This site asks a binder to cover oily side chains while also satisfying the charged groups and backbone that lie among them. Leucines and aromatic rings on the target's helices, strands and loops share the surface with arginines, lysines and aspartates, which are costly to bury without a partner. The target is a DUF7513 domain-containing protein from Halogeometricum borinquense, and the starting design is a minibinder of 92 residues with three helices.

Target sequence: MSLLEKYLAGFQLRSRKPTFEPGTRVSVFITGQDGTDLVARVGDSKIRITDAPVEYLNDRVLVEIDEFDDNDHVAEGTFIEKVGESSF

Starting binder sequence: QEDYEDYDEQSIINRYFFFKEAIAEQKKKNKKIAKILEKEFEKFKKSIKDFLKAEAKEPSSDNDESYRRRLQKLARKLRRFDFLLLILILLQ

This is the structural model for those sequences.
């Protein structure tokens, strides 16, 4: 993919409250936590990850979606692995 | 579901890493242009780090006006840097 194509991809229309289908895997950056859970925000939807090591706060991780609540737009997911090695 | 064109948290962070890589590649081609981009990128980088620090302390709800204000402020800084990068791309 060219640099221009990568640049333009960032302006694509996004769902404000995306949905997540159980059984799929998504790559997300984790910025939040609630107690012992890690939380990623995707638009106004959330992915909650139990049993994730706190060291993965501010990291990109691969998560398998276990459940999704259509009313709250909150997914429950299981940590699979860290994706890449990135630092700010 | 509602759609929108403004940045969300994931898209801003994804674009941050895209810019970081793009600047590193530009440094191999033209160090003067890369230096200009690095100066502006460091301002954006600081803004990202401040945002992440705030979010780590108190995760916000969807209706948190403070969270939305912080996100919008960050997005405005991204848009300014996006414009500079677009100009660079078109000149190449």
């Amino acid at each position: 993919m060219s640099l221009l194509e990568k640049y333009l991809a960032g302006f694509q229309l996004r769902s404000r409250k995306p949905t997540f289908e159980p059984g799929t895997r998504v790559s997300v950056f984790i910025t939040g936590q609630d107690g012992t859970d890690l939380v990623a925000r995707v638009g106004d939807s959330k992915i909650r990850i139990t049993d994730a090591p706190v060291e993965y706060l501010n990291d990109r991780v691969l998560v398998e979606i276990d459940e999704f609540d259509d009313n709250d737009h909150v997914a429950e997911g299981t940590f699979i692995e860290k994706v890449g090695e990135s630092s700010f | 579901q509602e759609d929108y064109e403004d940045y969300d948290e994931q898209s801003i962070i994804n674009r941050y890493f895209f810019f970081k890589e793009a600047i590193a590649e530009q440094k191999k081609k033209n160090k003067k242009i890369a230096k200009i981009l690095e100066k502006e990128f460091e301002k954006f980088k600081k803004s990202i780090k401040d945002f992440l620090k705030a979010e780590a302390k108190e995760p916000s709800s969807d209706n948190d006006e403070s969270y939305r204000r912080r996100l919008q402020k960050l997005a405005r800084k991204l848009r300014r840097f996006d414009f500079l990068l677009l100009i660079l791309i078109l000149l190449q």

Every structure and outcome here comes from computer prediction, with nothing measured in an assay. Each design is built on, and compared with, the best so far, called the working design. Mutations always refer to the binder, and target residues are marked as such.

## Design 1: D64E

D64, in helix 3, has no lasting contact with the target. With glutamate there, predicted binding is unchanged. The longer side chain forms salt bridges with target R41 and K46, but R15 and F18 lose contacts with target Y7 and L3, which may cancel any benefit. The starting sequence remains the working design.

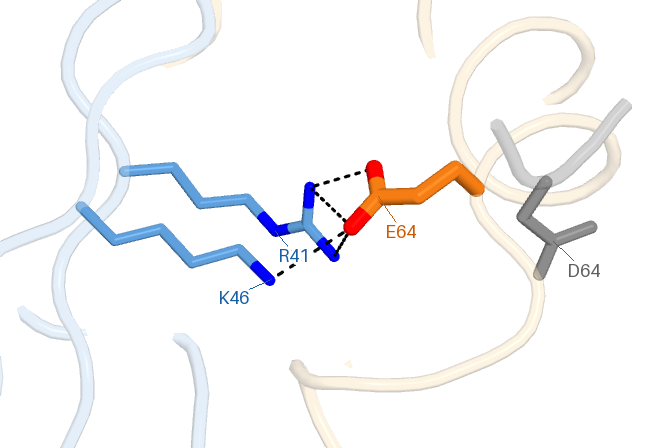
D64E beside target R41 and K46, with the old side chain in gray, the new one in orange and target residues in blue. In every panel, a dashed line is a polar contact in that particular model; the discussion ignores those that don't recur across predictions.

## Design 2: F18L

F18, in helix 1, lies against target L3, K6 and Y7. Leucine is predicted to bind about as well and is not kept. It reaches the same residues, which suggests that this position can do its hydrophobic job without a ring.

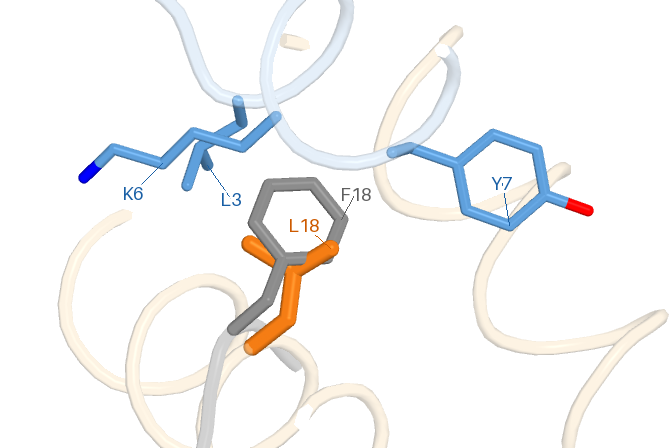
F18L with target L3, K6 and Y7.

## Design 3: Y4Q

In the N-terminal loop, Y4 rests on target R16 and makes a backbone hydrogen bond with target R14. The mutation leaves predicted binding where it was, so tyrosine stays. Glutamine trades those contacts for one with target L13, a hint that the loop can rearrange at little cost.

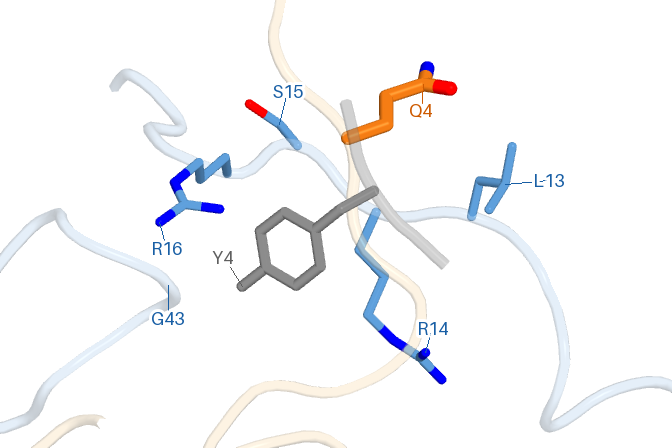
Y4Q near target L13, R14 and R16.

## Design 4: D3E

D3, in the same loop, touches target L13. Lengthening it to glutamate makes no difference to the prediction and is not adopted. E3 only brushes target R14 and R16, apparently too loosely to profit from their opposite charge.

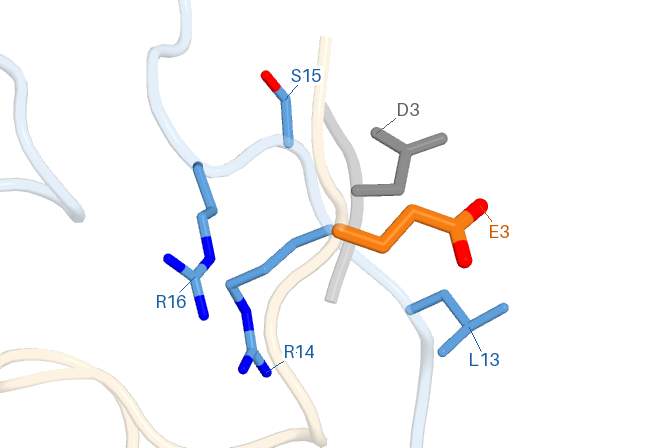
D3E alongside target L13 through R16.

## Design 5: Y7W/E9L/Q10W/S61E

Loop residues Y7 and S61 graze the target, Y7 at G10, F11 and R14, and S61 at K46. In helix 1, E9 hydrogen-bonds to target T31, while Q10 nestles against target V28, F29 and V42 and hydrogen-bonds to the backbone of target F29 and R41.

This design is predicted to bind far worse and is discarded. Its placement on the target is too uncertain to describe new contacts. Replacing the hydrogen-bonding side chains of E9 and Q10 with hydrophobic ones is a plausible cause, but no mutation is isolated.

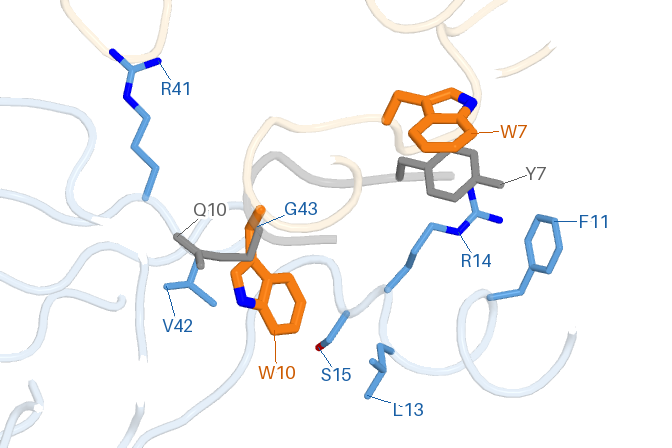
Q10W and Y7W with target F11, R14, R41 and V42.

## Design 6: L86M

L86, in helix 3, leans on target Y7. The prediction for methionine is level with that for leucine, which stays. M86 meets the same ring, so a flexible hydrophobic side chain of similar size seems an adequate substitute.

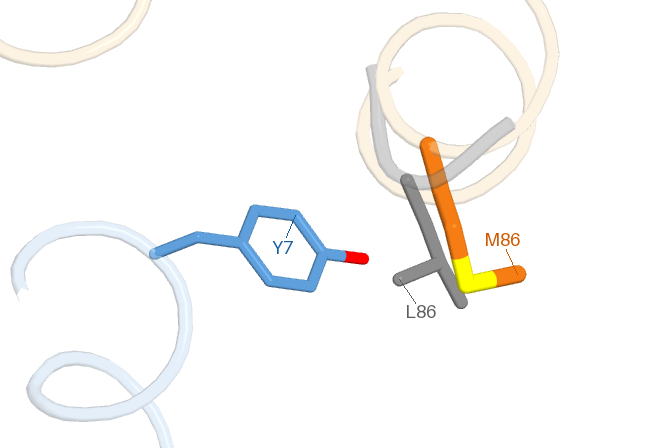
L86M next to target Y7.

## Design 7: Q26L

Q26 sits in helix 1 without a consistent target partner. The leucine variant is predicted to bind better and becomes the working design. L26 settles against target L3, and neighbouring E25 now touches that leucine too and forms a salt bridge with target K6. D82 gains a hydrogen bond to target Y7, while Y4 loses its backbone bond to target R14 and R68 its salt bridge to target D44. Extending hydrophobic cover over the target's N-terminal helix probably outweighs those losses.

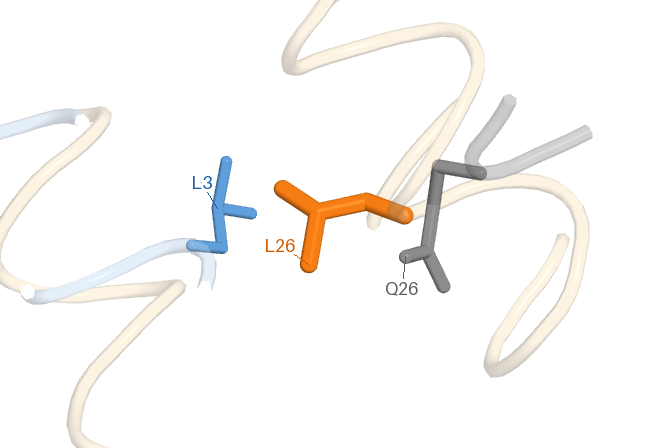
Q26L with target L3.

## Design 8: E5P

In the working design, loop residue E5 just skims target L13. Proline has no appreciable effect on predicted binding, and the working design stands. P5 holds no contact with the target, and there was probably little here to lose.

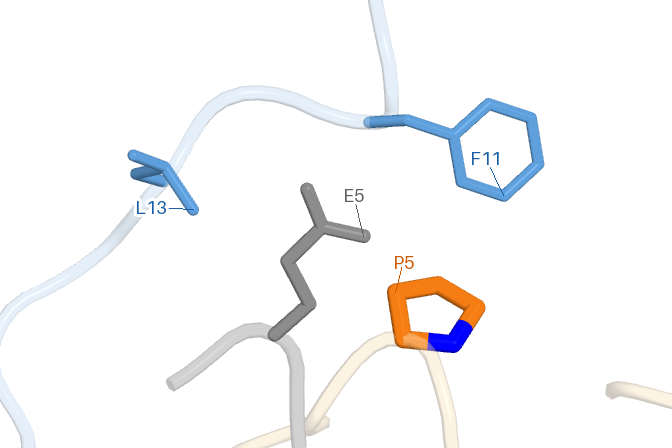
E5P near target F11 and L13.

## Design 9: E5P/S11F/I13L/S60I

E5 skims target L13. In helix 1, S11 grazes target R14, and I13 lies against target F29 and F88. Loop residue S60 touches target V39 and hydrogen-bonds to target Q33, D34, R41 and K46, mostly through its own backbone.

The combination is predicted to bind better, and all four mutations enter the working design. Binder F11 now lies against target F11 and R14, binder L13 keeps the isoleucine's partners, and I60 replaces the hydrogen bonds with side-chain contacts to target D34, V39 and K46. P5 again has no partner. A ring suits both an aromatic neighbour and the flat face of an arginine, so S11F is an appealing explanation, though it is not tested alone.

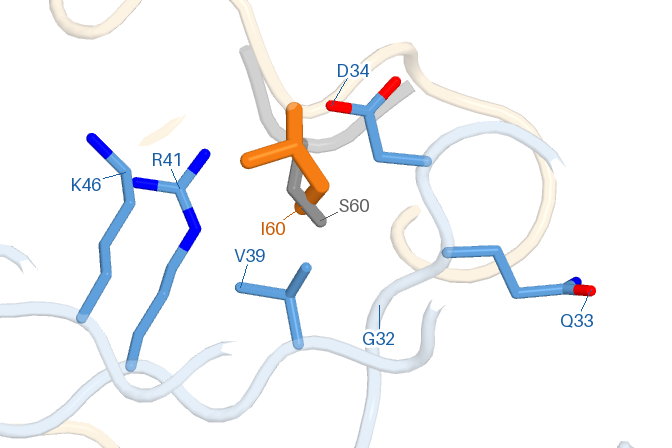
S60I among target Q33, D34, V39, R41 and K46.

## Design 10: Q10E/D64S/L85K/L86I

Q10 bonds to the backbone of target F29 and R41. In helix 3, D64 now forms a salt bridge with target R41, and L85 and L86 both press on target Y7.

Predicted binding is far worse, and the set is dropped. E10 still touches target F29 and pairs with target R60, but the backbone bonds are gone, as fits a carboxylate that cannot donate hydrogen bonds. S64, K85 and I86 all lose hold of the target. With damage in several places, the blame cannot be assigned to one mutation.

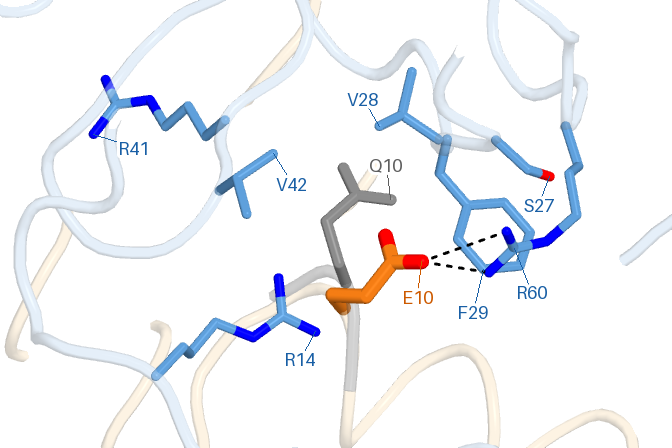
Q10E with target V28, F29, R41, V42 and R60.

## Design 11: I60A

I60 rests on target D34, V39 and K46. Trimmed to alanine, the binder is predicted to do about equally well, and isoleucine is retained. A60 touches target G32 and V39, and its backbone regains hydrogen bonds to target Q33, D34, R41 and K46. The loop seems able to exchange side-chain packing for backbone bonding, which makes isoleucine's bulk a less likely source of the gain in design 9.

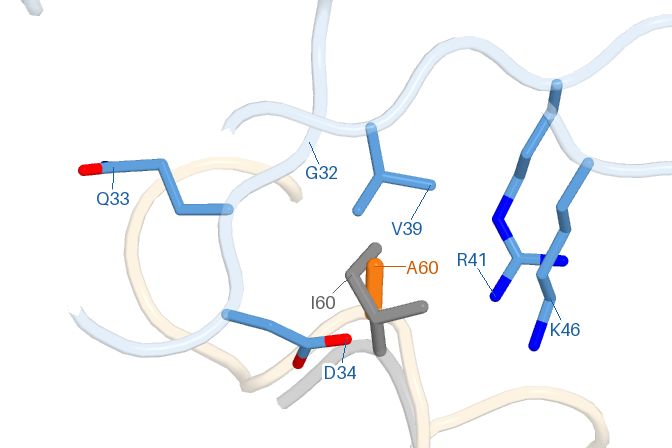
I60A with target G32, Q33, D34, V39, R41 and K46.

## Design 12: Y4L/Q10F/F11V/L85K

Y4 touches target R16, Q10 bonds to the target's strand backbone, binder F11 covers target F11 and R14, and L85 meets target Y7. Together the mutations are predicted to make binding far worse, and none is kept. L4 and K85 in the binder have no partners, F10 retains only target F29, and V11 reaches only target G10. Lost hydrogen bonds at position 10 and thinner hydrophobic cover could both contribute.

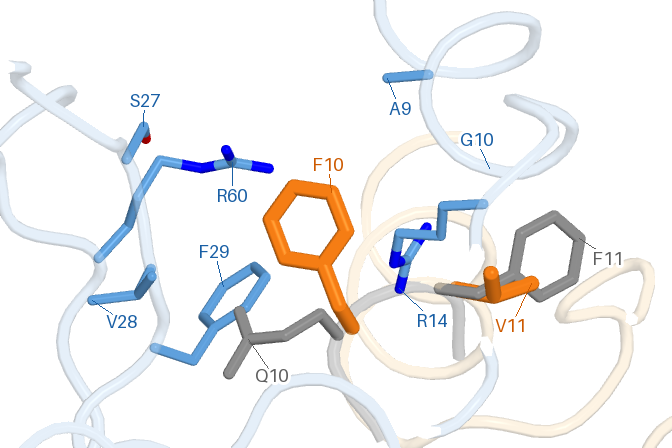
Q10F and F11V near target G10, R14, V28, F29 and R60.

## Design 13: D6A/D8A/L26F/L86W

In the N-terminal loop, D6 brushes target R14, while D8 forms a salt bridge with it and touches target G43. L26 contacts target L3, and L86 contacts target Y7.

The result is far worse predicted binding, so the working design is unchanged. Neither alanine engages the target, and F26 does not take over leucine's contact. W86 reaches target L4 and Y7, but L85 comes away from that tyrosine. The missing salt bridge and a poor fit of the larger rings are both possible causes.

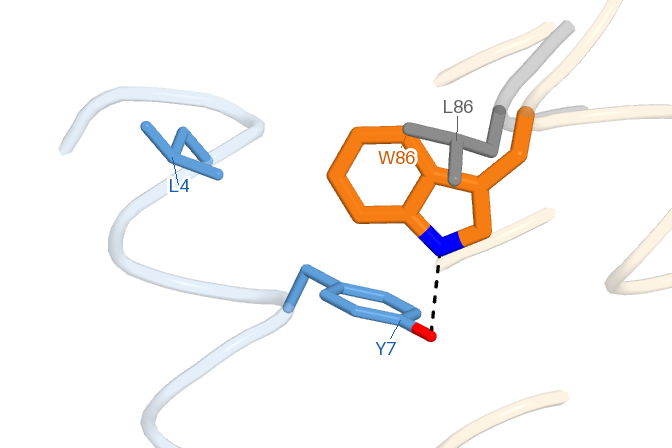
L86W beside target L4 and Y7.

## Design 14: D6T/E25R/E58D/I60T

Loop residues D6 and E58 lightly touch target R14 and Q33, respectively. E25 lies on target L3 and pairs with target K6, and I60 contacts target D34, V39 and K46.

This variant is predicted to bind worse and is set aside. T6 and R25 hydrogen-bond to the backbone of target R14 and M1, respectively, but R25 also brings a positive charge close to target K6. D58 loses contact, and T60 only grazes the isoleucine's partners. Turning a salt bridge into repulsion is a likely contributor, although the other mutations may share the cost.

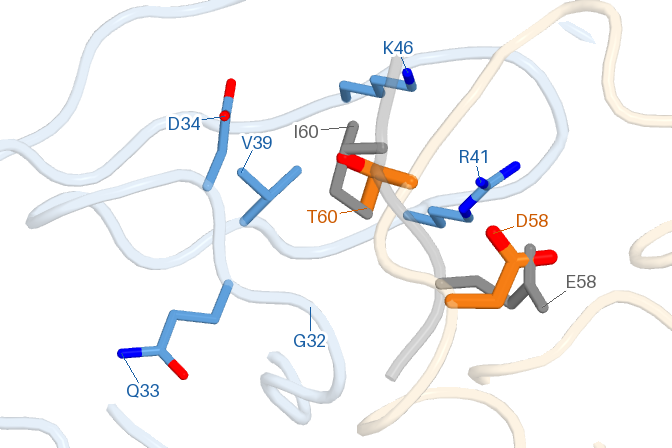
I60T and E58D with target Q33, D34, V39 and K46.

## Design 15: F11W

Binder F11 lies against target F11 and R14. Tryptophan is predicted to bind no better and no worse, so phenylalanine stays. W11 keeps both partners, touches target G10 and hydrogen-bonds to its backbone. Either ring appears to fill this spot adequately.

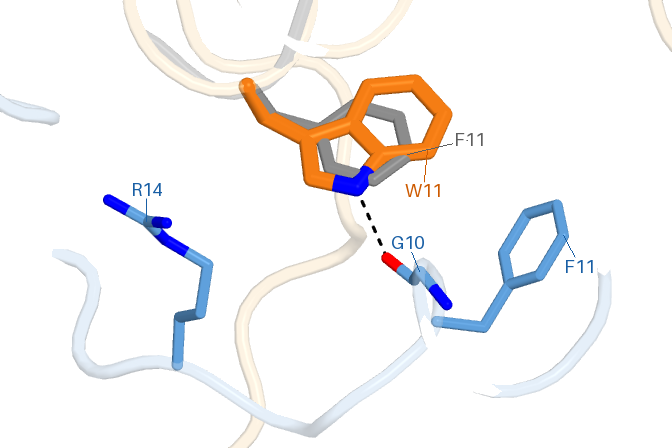
F11W with target G10, F11 and R14.

## Design 16: Y7A/D8S/L13M/E55D

Binder Y7 skims target F11 and R14, and D8 pairs with target R14. Binder L13 contacts target F29 and F88, and E55, in helix 2, brushes target T31, G32 and R41.

The prediction is for far worse binding, and the mutations are rejected. A7 makes no contact, and S8 only grazes target R14 and G43. M13 keeps leucine's partners and D55 gains a salt bridge with target R41, while F17 slips off target S86 and F88. As in design 13, a large drop accompanies the loss of D8, which implicates its charge without proving the case.

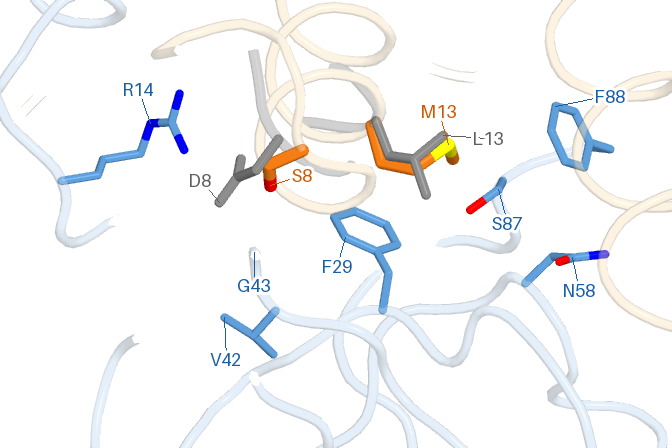
L13M and D8S with target R14, F29, G43 and F88.

## Design 17: L52F/E58R/L85R/L86A

L52, in helix 2, fits against target T31, N58 and F88. E58 brushes target Q33, and L85 and L86 lie on target Y7.

This set is predicted to bind far worse and goes no further. F52 keeps only target F88, R58 remains marginal, and neither R85 nor A86 holds on to target Y7. Uncovering that ring is a reasonable suspect, since every design with a positive charge at position 85 fares far worse, though always alongside other mutations.

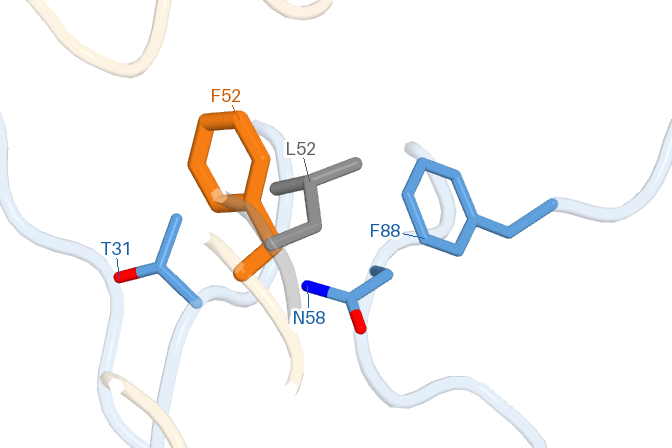
L52F with target T31, N58 and F88.

## Design 18: N14S

N14, in helix 1, touches target F29 and hydrogen-bonds to target R60. Predicted binding holds steady with serine, and asparagine is kept. S14 hardly reaches either residue, suggesting that these contacts add little.

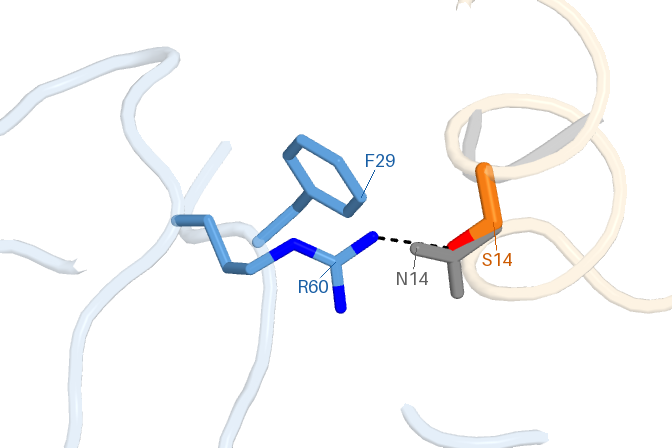
N14S near target F29 and R60.

## What the predictions favor

The best design overall is design 9, which carries E5P/S11F/I13L/Q26L/S60I. It is predicted to bind far better than the start, with a confidently modelled interface.

Final binder sequence: QEDYPDYDEQFILNRYFFFKEAIAELKKKNKKIAKILEKEFEKFKKSIKDFLKAEAKEPISDNDESYRRRLQKLARKLRRFDFLLLILILLQ

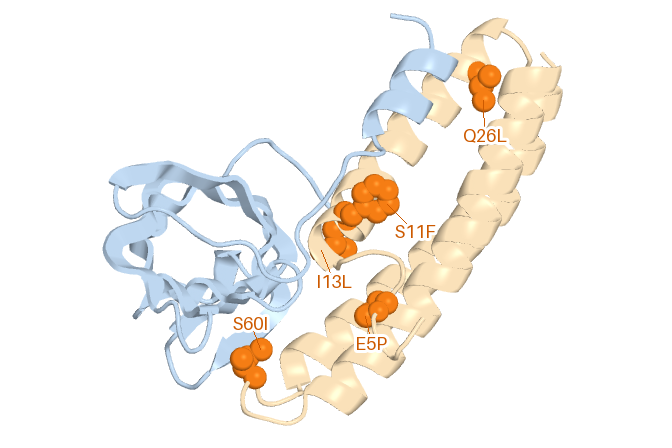
The whole final complex, with the target in pale blue, the binder in pale orange and side chains that differ from the start as orange spheres.

The predictions favor hydrophobic cover for target L3, L4 and Y7, supplied by binder positions 18, 26, 85, 86, 89 and 90. Leucine at 26 is the only gain traced to a single mutation, and leucine at 18 or methionine at 86 is tolerated. Binder L13, Y16, F17, I48 and L52 form a second patch around target F29 and F88, and either phenylalanine or tryptophan at 11 suits target F11 and R14.

Among polar positions, the predictions favor glutamine at 10 for the target's strand backbone, with acidic residues at 8 and 25 facing target R14 and K6. Replacing these, putting a positive charge at 85, or enlarging L26 and L52 is best avoided, although that evidence comes entirely from combined mutations. Positions 3, 4, 5, 14, 60 and 64 each accept a substitution with no predicted change in binding, so an extra salt bridge or hydrogen bond is not in itself a reason to expect a better binder.